# Fitting a nanobody to a PepSY propeptide domain

The target is a propeptide, PepSY and peptidase M4 protein from the bacterium Methylophaga lonarensis, and the sequence used here may be only one domain of it. The binder is a nanobody, a single antibody domain that usually grips its target with three loops. Structures and outcomes alike come from computation; nothing here has been measured.

Target sequence: MAMPGTLALADIDHRAARELRLSGKILPLERIIEVVREVKTGIIIETELEFEKGRYIYEVEILDDDGLVWEIELDAATAEILKIELDD

Starting nanobody: QVKLQESGGGLVQPGESLTLSCAVSVRISSFYQTGWYRQAPGKQREMVASIILATLINYLDSVKGRFTVSRDNTKNTVKLQMNSLKPEDTAIYYCNAKEISNGELNNYWGQGTQVTVSS

Predicted complex (target, then binder):
């Protein structure tokens, strides 16, 4: 028996992400990355899609040229930048 | 210093149109986001329309199909064409521009222009 949480989370996340994109509730990750690259230079090392306080949020971690890691949060529906901060 | 100056507000009848304009004192292309917010008495300020990286345009659901936002990099202006105005569109409209500088998100606002739709 597969662990329901692990497999179900992966299936729900994949299906949920597809449904959100098809319904127009979120932008494709590629559009989010376009915004991020225009406002912060560096290497994107992680991206996550989360649901927080009634909205979908893309969280993007960027390693800059000075070796610092930054976290940028964007509204997944609009690409509006909500927060930028140093990730300690 | 960054300055945003709105113009074009006024008193109109339902169904009429207005064009708001926002003059920006620096190169408008330096902002990753520009747009318009509004605030009616007793309500929270809300986003009406935004342009992100000159290609992503977002609208408040209640104004979709009636309002059109645009920006002119040559004239350093952001405009909001408001058609089919309704009494619920009555508010102070604020021009907004956002940039990231030195790892900080900087948010600039104009002083606002009143739009009143009677009846």
């Amino acid at each position: 028996m597969a662990m329901p949480g692990t497999l179900a989370l992966a299936d729900i996340d994949h299906r949920a992400a597809r449904e959100l994109r098809l319904s127009g509730k979120i932008l494709p990750l590629e559009r989010i990355i376009e915004v991020v690259r225009e406002v912060k230079t560096g290497i994107i090392i992680e991206t996550e899609l989360e649901f927080e306080k009634g909205r979908y949020i893309y969280e993007v971690e960027i390693l800059d040229d000075d070796g610092l890691v930054w976290e940028i949060e964007l509204d997944a529906a609009t690409a509006e930048i909500l927060k930028i901060e140093l990730d300690d | 210093q960054v300055k945003l100056q709105e113009s074009g507000g006024g008193l109109v009848q339902p169904g009429e149109s207005l064009t708001l304009s926002c003059a920006v004192s620096v190169r408008i292309s330096s902002f990753y986001q520009t747009g318009w917010y509004r605030q009616a008495p007793g309500k929270q300020r809300e986003m009406v329309a935004s342009i992100i990286l000159a290609t992503l345009i977002n609208y408040l659901d209640s104004v979709k199909g009636r309002f059109t936002v645009s920006r002119d990099n040559t004239k350093n202006t952001v405009k909001l064409q408001m058609n089919s105005l309704k009494p619920e569109d009555t508010a102070i409209y604020y021009c907004n521009a956002k940039e990231i500088s030195n790892g900080e998100l900087n948010n600039y606002w104009g002083q606002g222009t009143q739009v009143t739709v009677s009846s």

Residues are numbered sequentially along each chain, so the nanobody numbers do not follow an antibody scheme.

In the modelled complex, the nanobody sits across a target helix, the loop beside it and the neighbouring strands. In its first loop, Tyr32 packs against the target's Val39 and Ile81, while Gln33 rests on Glu80. In the second loop, Ile52 and Leu53 both meet the helix at Val35, Leu56 lies on Arg31, Thr55 hydrogen-bonds to Arg31, and Asn58 hydrogen-bonds to the backbone of Thr78. In the third loop, Lys98 forms a salt bridge with Glu80, and Ile100 packs against Val39, Ile81 and Ile84. The surface is thus a mix of greasy patches and charged residues. Each design below changes one or two residues of the incumbent, the best design so far.

Design 1. Arginine in place of Leu56, in the second loop, is predicted to bind far worse, so the starting design remains the incumbent. Leu56 lies against the target's Arg31. With arginine there, the model no longer settles on a reliable placement, so no new contacts can be read. A likely reason is charge: the replacement sets a positive side chain where the target already presents one.

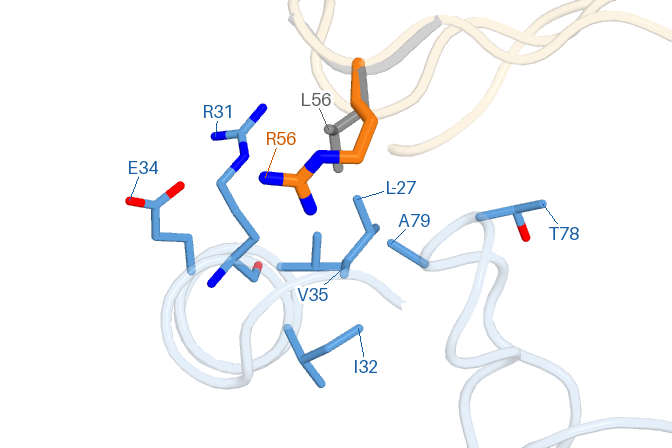
Arginine in place of the binder's Leu56 (old side chain gray, new one orange), laid onto the earlier design's pose, with target residues including Arg31, Val35 and Ala79 in blue. Each close-up shows one of several predicted models, with close polar atoms joined by dashes; the description keeps to bonds found in a majority of the models.

Design 2. Valine in place of Ile52 is paired with serine in place of Asn107, and predicted affinity is about the same; the incumbent stays. Ile52 packs against the target's Val35, Ala79 and Glu80, whereas valine keeps only Val35, perhaps because it is smaller. Residue 107, in the third loop, has no steady contact before or after. Elsewhere, Leu105 now packs against the target's Leu82, which may offset some of the loss.

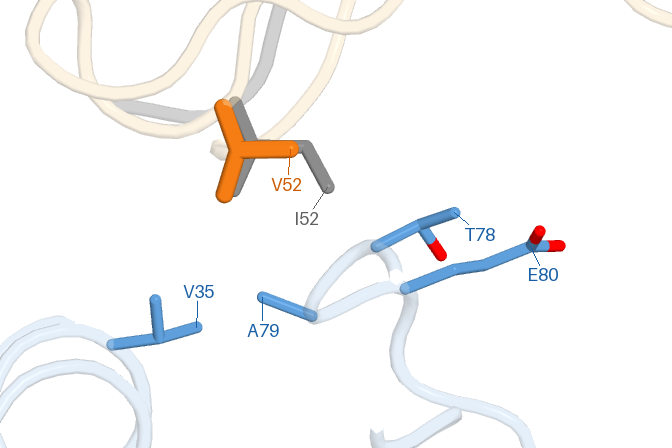
Valine in place of the binder's Ile52, with the target's Val35, Thr78, Ala79 and Glu80.

Design 3. Here lysine replaces Ile52 and tyrosine replaces Ile100. By the model, this pair is much less likely to bind, and the incumbent is kept. Both isoleucines pack on greasy parts of the target: Ile52 on Val35 and Ala79, and Ile100 on Val39, Ile81 and Ile84. Neither new side chain is placed with any certainty. Lysine's charge probably suits the patch around Val35 and Ala79 poorly, but the two replacements cannot be judged separately.

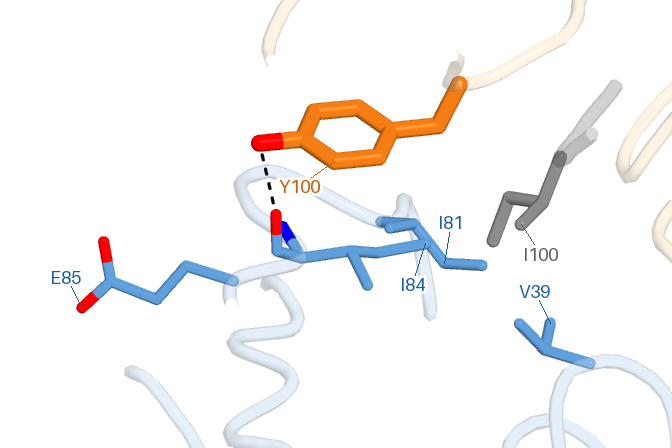
Tyrosine in place of the binder's Ile100, with the target's Val39, Ile81, Ile84 and Glu85.

Design 4. Leucine in place of Ile52, made alone, is predicted to bind much more weakly, so the incumbent holds. Leucine is as greasy as isoleucine and the same size, differing only in where its side chain branches. Even so, the modelled complex loses its definition, and the packing on the target's Val35, Ala79 and Glu80 can no longer be relied on. Greasiness alone is evidently not enough at this position, and the contacts do not explain why.

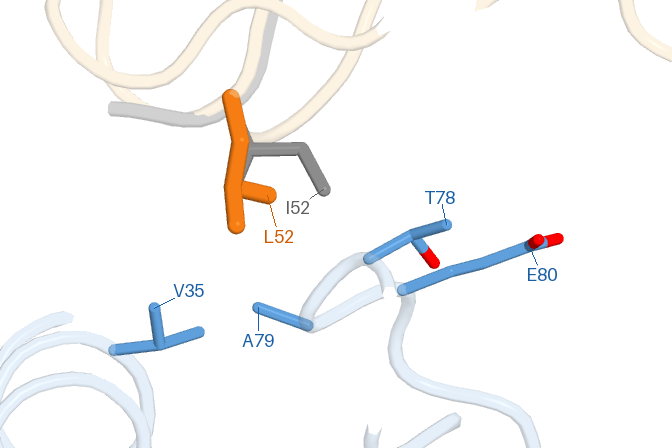
Leucine in place of the binder's Ile52, with the target's Val35, Thr78, Ala79 and Glu80.

Design 5. Histidine in place of Tyr32 joins glutamate in place of Ile52, and predicted affinity is far lower. The incumbent is unchanged. Tyr32 packs on the target's Val39 and Ile81, and Ile52 on Val35, Ala79 and Glu80; with both replaced, no dependable arrangement emerges. Glutamate would bring a negative charge close to the target's own Glu80, a plausible source of repulsion, though histidine's share remains unknown.

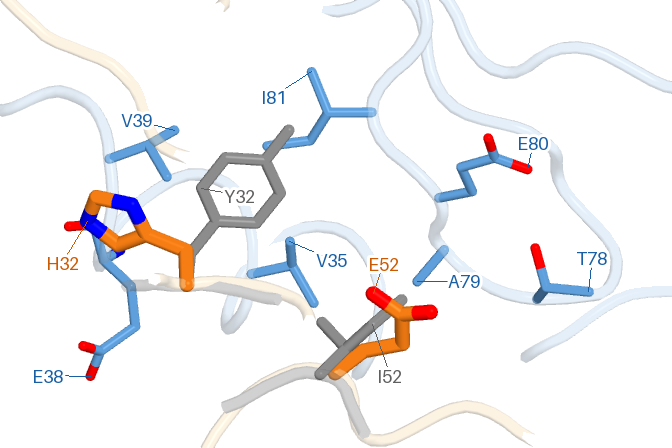
Glutamate in place of the binder's Ile52 and histidine in place of Tyr32, with target residues including Val35, Val39, Glu80 and Ile81.

Design 6. Phenylalanine takes the place of Thr55 and alanine that of Leu105, a pair predicted to bind far worse than the incumbent, which stays. Thr55 hydrogen-bonds to the target's Arg31, something phenylalanine's side chain cannot do. Leu105, in the third loop, only grazes Ile81 and Ile84 at this stage. The model gives no trustworthy position for either new residue, so the lost hydrogen bond is a reasonable suspect but not a proven one.

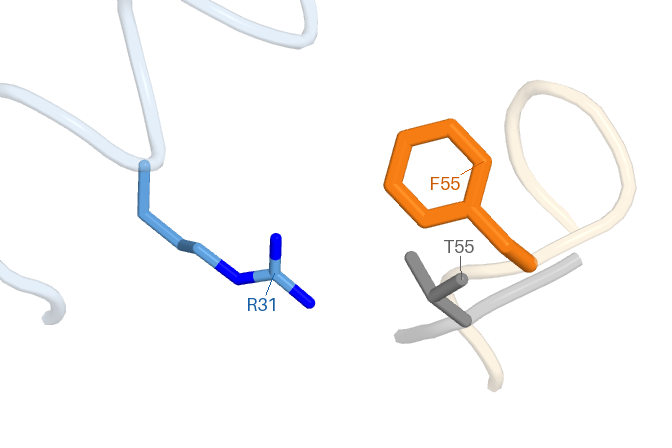
Phenylalanine in place of the binder's Thr55, with the target's Arg31.

Design 7. With proline in place of Tyr32 and tyrosine in place of Ile52, the design is predicted to bind about as well as the incumbent, which is retained. Proline keeps Ile81 but gives up Val39. Tyrosine at 52 still packs on the target's Val35 and Ala79, and its side chain hydrogen-bonds to the backbone of Thr78 and Ala79. Gln33 gains a hydrogen bond to the backbone of Ile81, while Leu53 loses its packing on Val35. These gains and losses may roughly cancel.

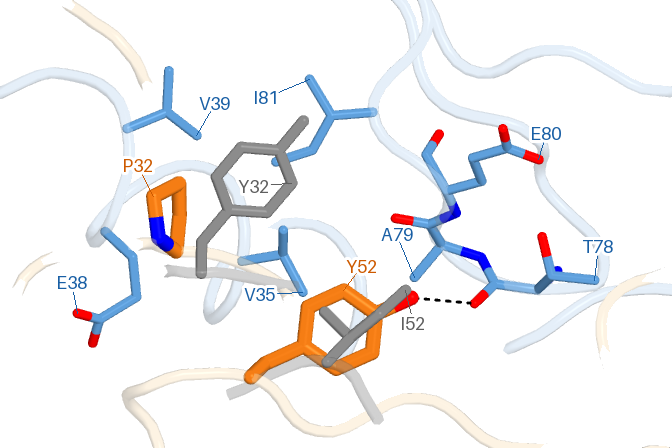
Tyrosine in place of the binder's Ile52 and proline in place of Tyr32, with target residues including Val35, Val39, Ala79 and Ile81.

Design 8. Arginine in place of Tyr32 and histidine in place of Lys98 together make the design much less likely to bind, by the model; the incumbent stands. Tyr32 packs on the target's Val39 and Ile81, and Lys98 forms a salt bridge with Glu80. Neither relationship can be traced in the new prediction, which is too uncertain to read. Arginine's charge is probably a poor match for that greasy pair, but histidine changes at the same time.

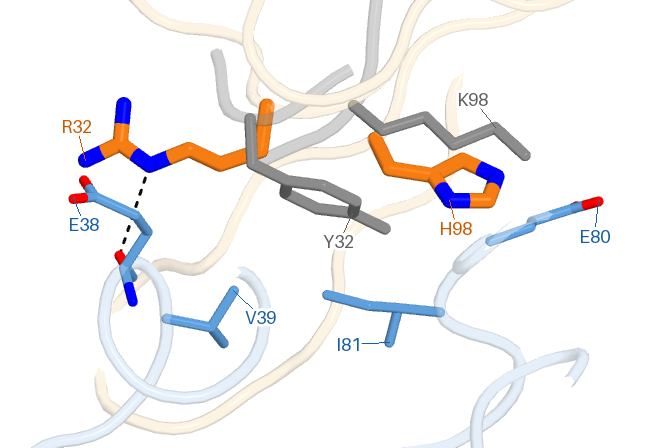
Arginine in place of the binder's Tyr32 and histidine in place of Lys98, with the target's Glu38, Val39, Glu80 and Ile81.

Design 9. Glutamate in place of Ala54 and valine in place of Ile100 give a design that is predicted to bind more tightly, and it becomes the new incumbent. Residue 54, in the second loop, has no steady contact with the target before or after. Valine at 100 still packs on the target's Val39 and Ile84 but lets go of Ile81. The contacts do not account for the gain, and nothing here separates the two replacements.

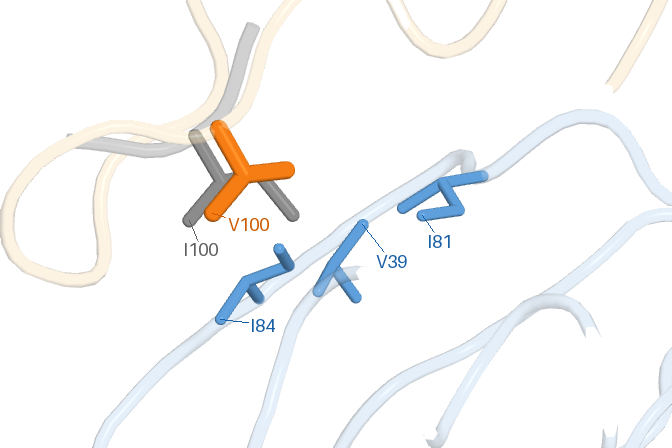
Valine in place of the binder's Ile100, with the target's Val39, Ile81 and Ile84.

Design 10. Asparagine in place of Gly103, a single replacement in the third loop, is predicted to bind better, and it is carried forward as the incumbent. Glycine, with no side chain to offer, merely brushes the target's Trp70 and Ile84. Asparagine packs on Trp70 and hydrogen-bonds to Lys40. The likely benefit is simple: a polar side chain now reaches target residues that glycine could not engage.

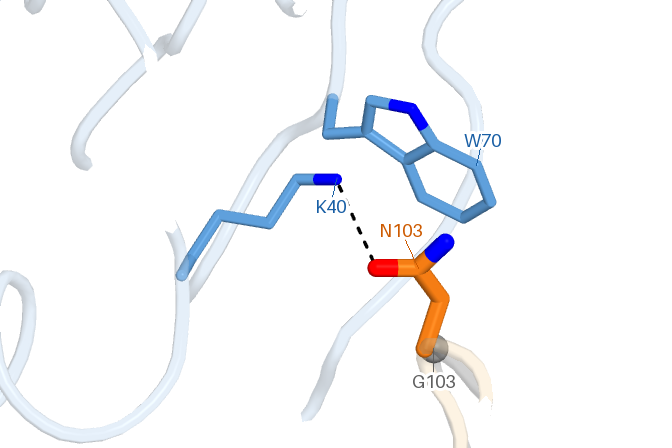
Asparagine in place of the binder's Gly103, with the target's Lys40 and Trp70.

Design 11. Aspartate in place of Ile52 comes with arginine in place of Lys98, and predicted affinity falls steeply; the incumbent does not change. Ile52 packs on the target's Val35, Ala79 and Glu80, and Lys98 is salt-bridged to Glu80. The new complex is not predicted firmly enough to show what replaces them. Arginine keeps the positive charge at 98, so aspartate, a negative residue near Glu80, is the likelier culprit, though this pair cannot prove it.

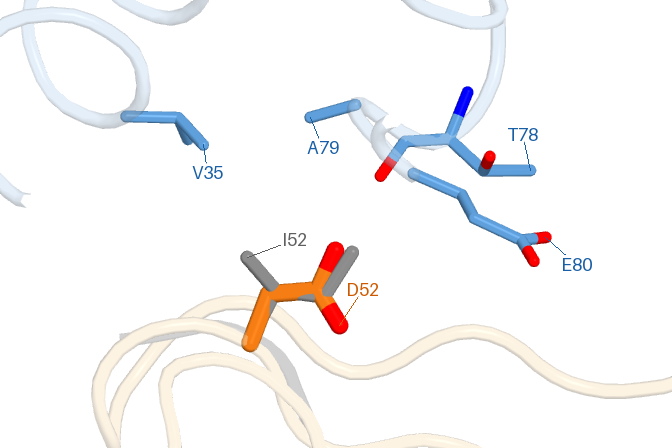
Aspartate in place of the binder's Ile52, laid onto the earlier design's pose, with the target's Val35, Thr78, Ala79 and Glu80.

Design 12. Tryptophan in place of Leu56 and glutamine in place of Asn58 make a design that is predicted to bind more tightly, and it is the new incumbent. Leu56 packs on the target's Arg31 alone, while the larger tryptophan also covers Leu27 and Ala79. Glutamine's side chain hydrogen-bonds to the backbone of Ala77, where asparagine's bonded to that of Thr78. Tyr32 gains packing on Val35 and a hydrogen bond to the backbone of Ile81, while Ile52 loses its firm packing. Tryptophan's broad surface probably helps, but the pair shares the credit.

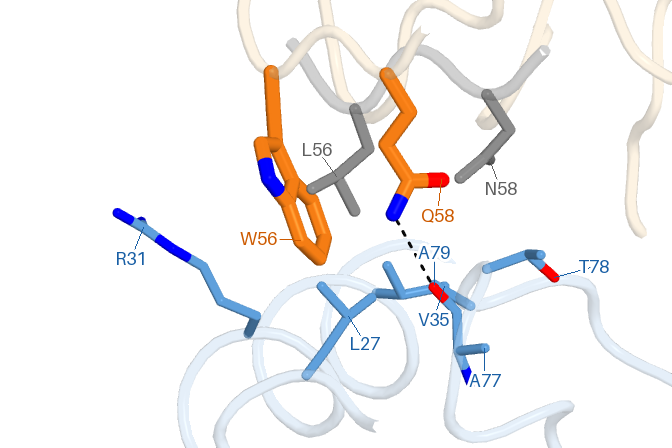
Tryptophan in place of the binder's Leu56 and glutamine in place of Asn58, with target residues including Leu27, Arg31, Ala77 and Ala79.

Design 13. Leucine in place of Tyr32, with alanine in place of Leu105, is predicted to bind far more weakly, leaving the incumbent in place. Tyr32 now packs on the target's Val35, Val39 and Ile81 and hydrogen-bonds to the backbone of Ile81. Leu105 has become a real contact too, lying along Ile81, Leu82, Lys83 and Ile84. Leucine cannot make tyrosine's hydrogen bond, and alanine is much smaller than leucine; either could matter, and the model offers no clear pose to decide between them.

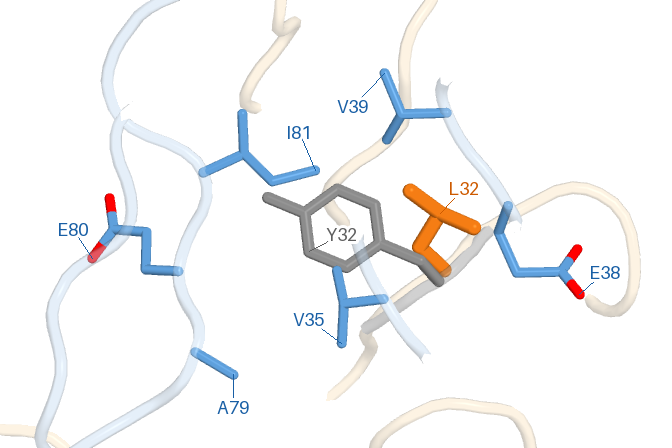
Leucine in place of the binder's Tyr32, with target residues including Val35, Val39, Glu80 and Ile81.

Design 14. Threonine in place of Tyr32 and glutamine in place of Val100 yield a design predicted to bind much worse, so the incumbent is kept. Tyr32 contributes its packing on the target's Val35, Val39 and Ile81, and Val100 its packing on Val39 and Ile84. Both replacements put a more polar or smaller side chain against greasy residues, which probably weakens the fit. The interface is no longer predicted clearly, and the two effects stay entangled.

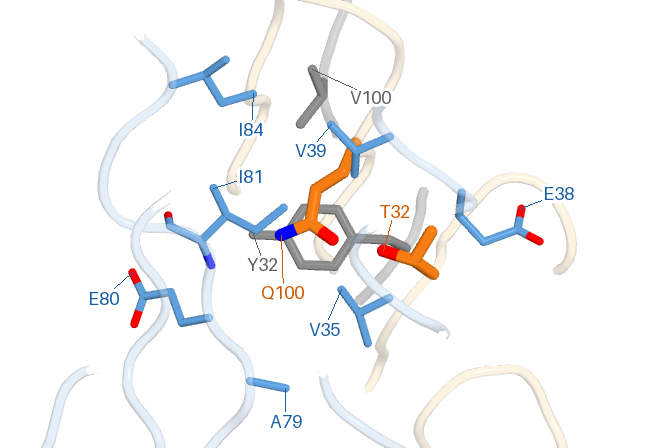
Threonine in place of the binder's Tyr32 and glutamine in place of Val100, with target residues including Val35, Val39, Ile81 and Ile84.

Design 15. Valine replaces Tyr32 and alanine replaces Ile52, and by the model the design is far less likely to bind; the incumbent remains. This time some contacts can be read. Valine only skims the target's Ile81, without tyrosine's hydrogen bond or its packing on Val35 and Val39. Ile52 was already a loose neighbour, and alanine touches nothing steadily. Gln33 shifts its hydrogen bonding to the backbone of Ala79 and Ile81, which evidently does not compensate. The smaller side chain at 32 is a likely cause.

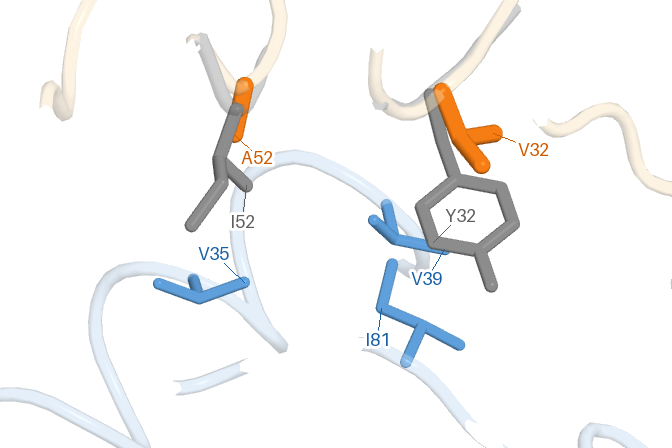
Valine in place of the binder's Tyr32 and alanine in place of Ile52, with the old binder laid onto the new pose and the target's Val35, Val39 and Ile81 shown.

Design 16. Arginine in place of Gln33, made alone, leaves predicted affinity essentially unchanged, and the incumbent stays. Both side chains hydrogen-bond to the backbone of the target's Thr78, which may be why the swap matters so little. Around it, Gln58 moves its hydrogen bond from the backbone of Ala77 to that of Thr78, and Lys98 regains a salt bridge with Glu80.

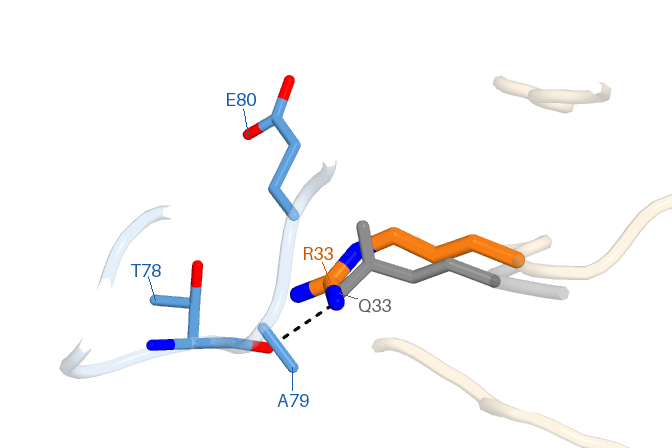
Arginine in place of the binder's Gln33, with the target's Thr78, Ala79 and Glu80.

Design 17. Proline in place of Leu53 and threonine in place of Asn103 lead to a design predicted to bind worse, though not drastically so. The incumbent holds. Leu53 packs on the target's Glu34, Val35 and Glu38, and proline keeps only Glu38. Threonine still packs on Trp70 but loses asparagine's hydrogen bond to Lys40. Reduced contact at both sites fits the decline, without showing which weighs more.

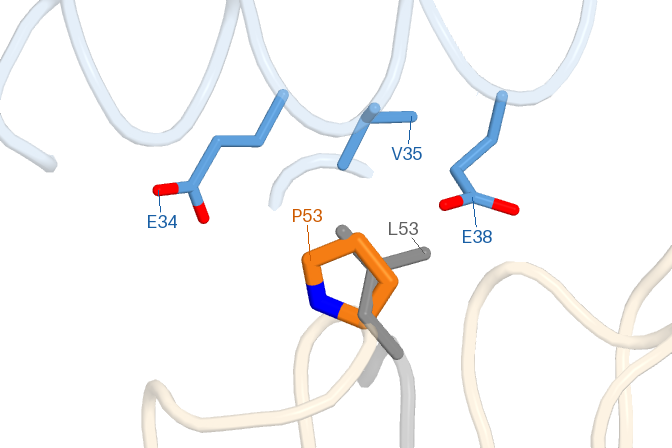
Proline in place of the binder's Leu53, with the target's Glu34, Val35 and Glu38.

Design 18. Leucine in place of Trp56 and glutamine in place of Lys98 give lower predicted affinity, so the incumbent is retained. Leucine still packs on the target's Leu27 and Arg31 but no longer reaches Ala79, as expected of a smaller side chain. Glutamine hydrogen-bonds to Glu80 but lacks lysine's positive charge. Thr55 regains its hydrogen bond to Arg31, while Gln33 and Gln58 lose theirs to the backbone of Thr78 and Ala77.

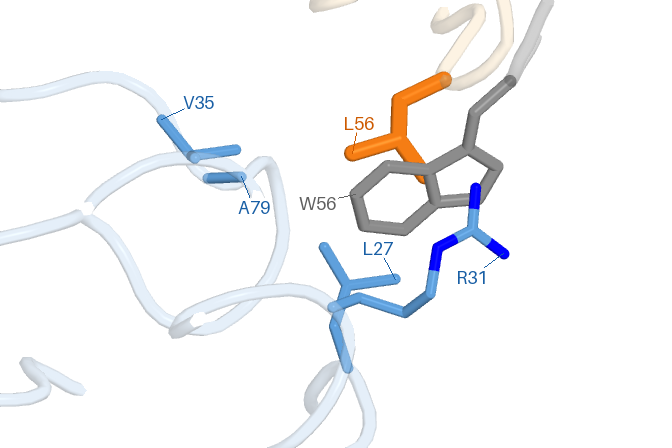
Leucine in place of the binder's Trp56, with the target's Leu27, Arg31, Val35 and Ala79.

The best design overall is therefore Design 12, which carries Glu54, Trp56, Gln58, Val100 and Asn103. Its interface is predicted with confidence, and its predicted affinity is far higher than that of the starting nanobody.

Final nanobody: QVKLQESGGGLVQPGESLTLSCAVSVRISSFYQTGWYRQAPGKQREMVASIILETWIQYLDSVKGRFTVSRDNTKNTVKLQMNSLKPEDTAIYYCNAKEVSNNELNNYWGQGTQVTVSS

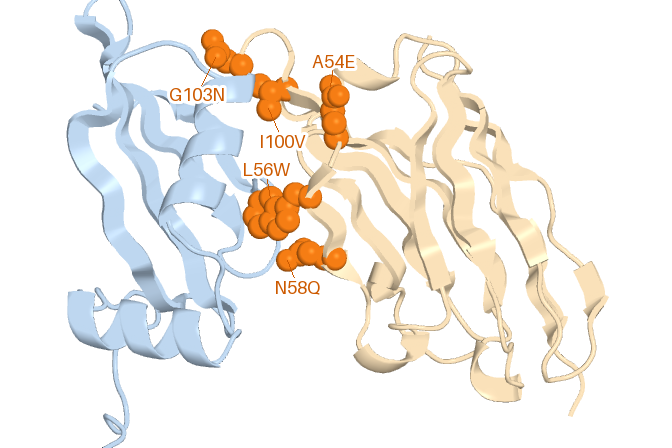
The whole final complex, with the target in pale blue, the binder in pale orange and the side chains that differ from the start as orange spheres.

What does this target want from a binder? The predictions favor a large aromatic side chain at position 56, lying over the target's Leu27, Arg31 and Ala79. Arginine alone fails there, and returning to leucine accompanies a loss, though tryptophan was never tested by itself. At 103, they favor asparagine, which meets Trp70 and Lys40; this is the one gain tied to a single replacement.

Tyrosine is the safest choice at 32, against Val35, Val39 and Ile81. Proline was tolerated beside Tyr52 in an early design, but histidine, arginine, leucine, threonine and valine all appeared in much weaker ones, always with a second change. Position 100 suits a compact greasy side chain such as valine, and Leu105 looks worth keeping against the strands. Leu53 also seems useful along the helix, though the evidence for all three comes from paired changes.

Position 52 is touchy: valine and tyrosine held their ground in early pairs, leucine alone did not, and every design with a charged residue there fared far worse. At 98, lysine remains the sensible partner for Glu80, since no design that replaced it improved. Position 33 is more forgiving, accepting glutamine or arginine, while glutamine at 58 came in with Trp56 and has not been judged alone.

The main things to avoid are a positive charge against Arg31, charged side chains in the patch at 52, and trimming the side chains that cover the greasy surface.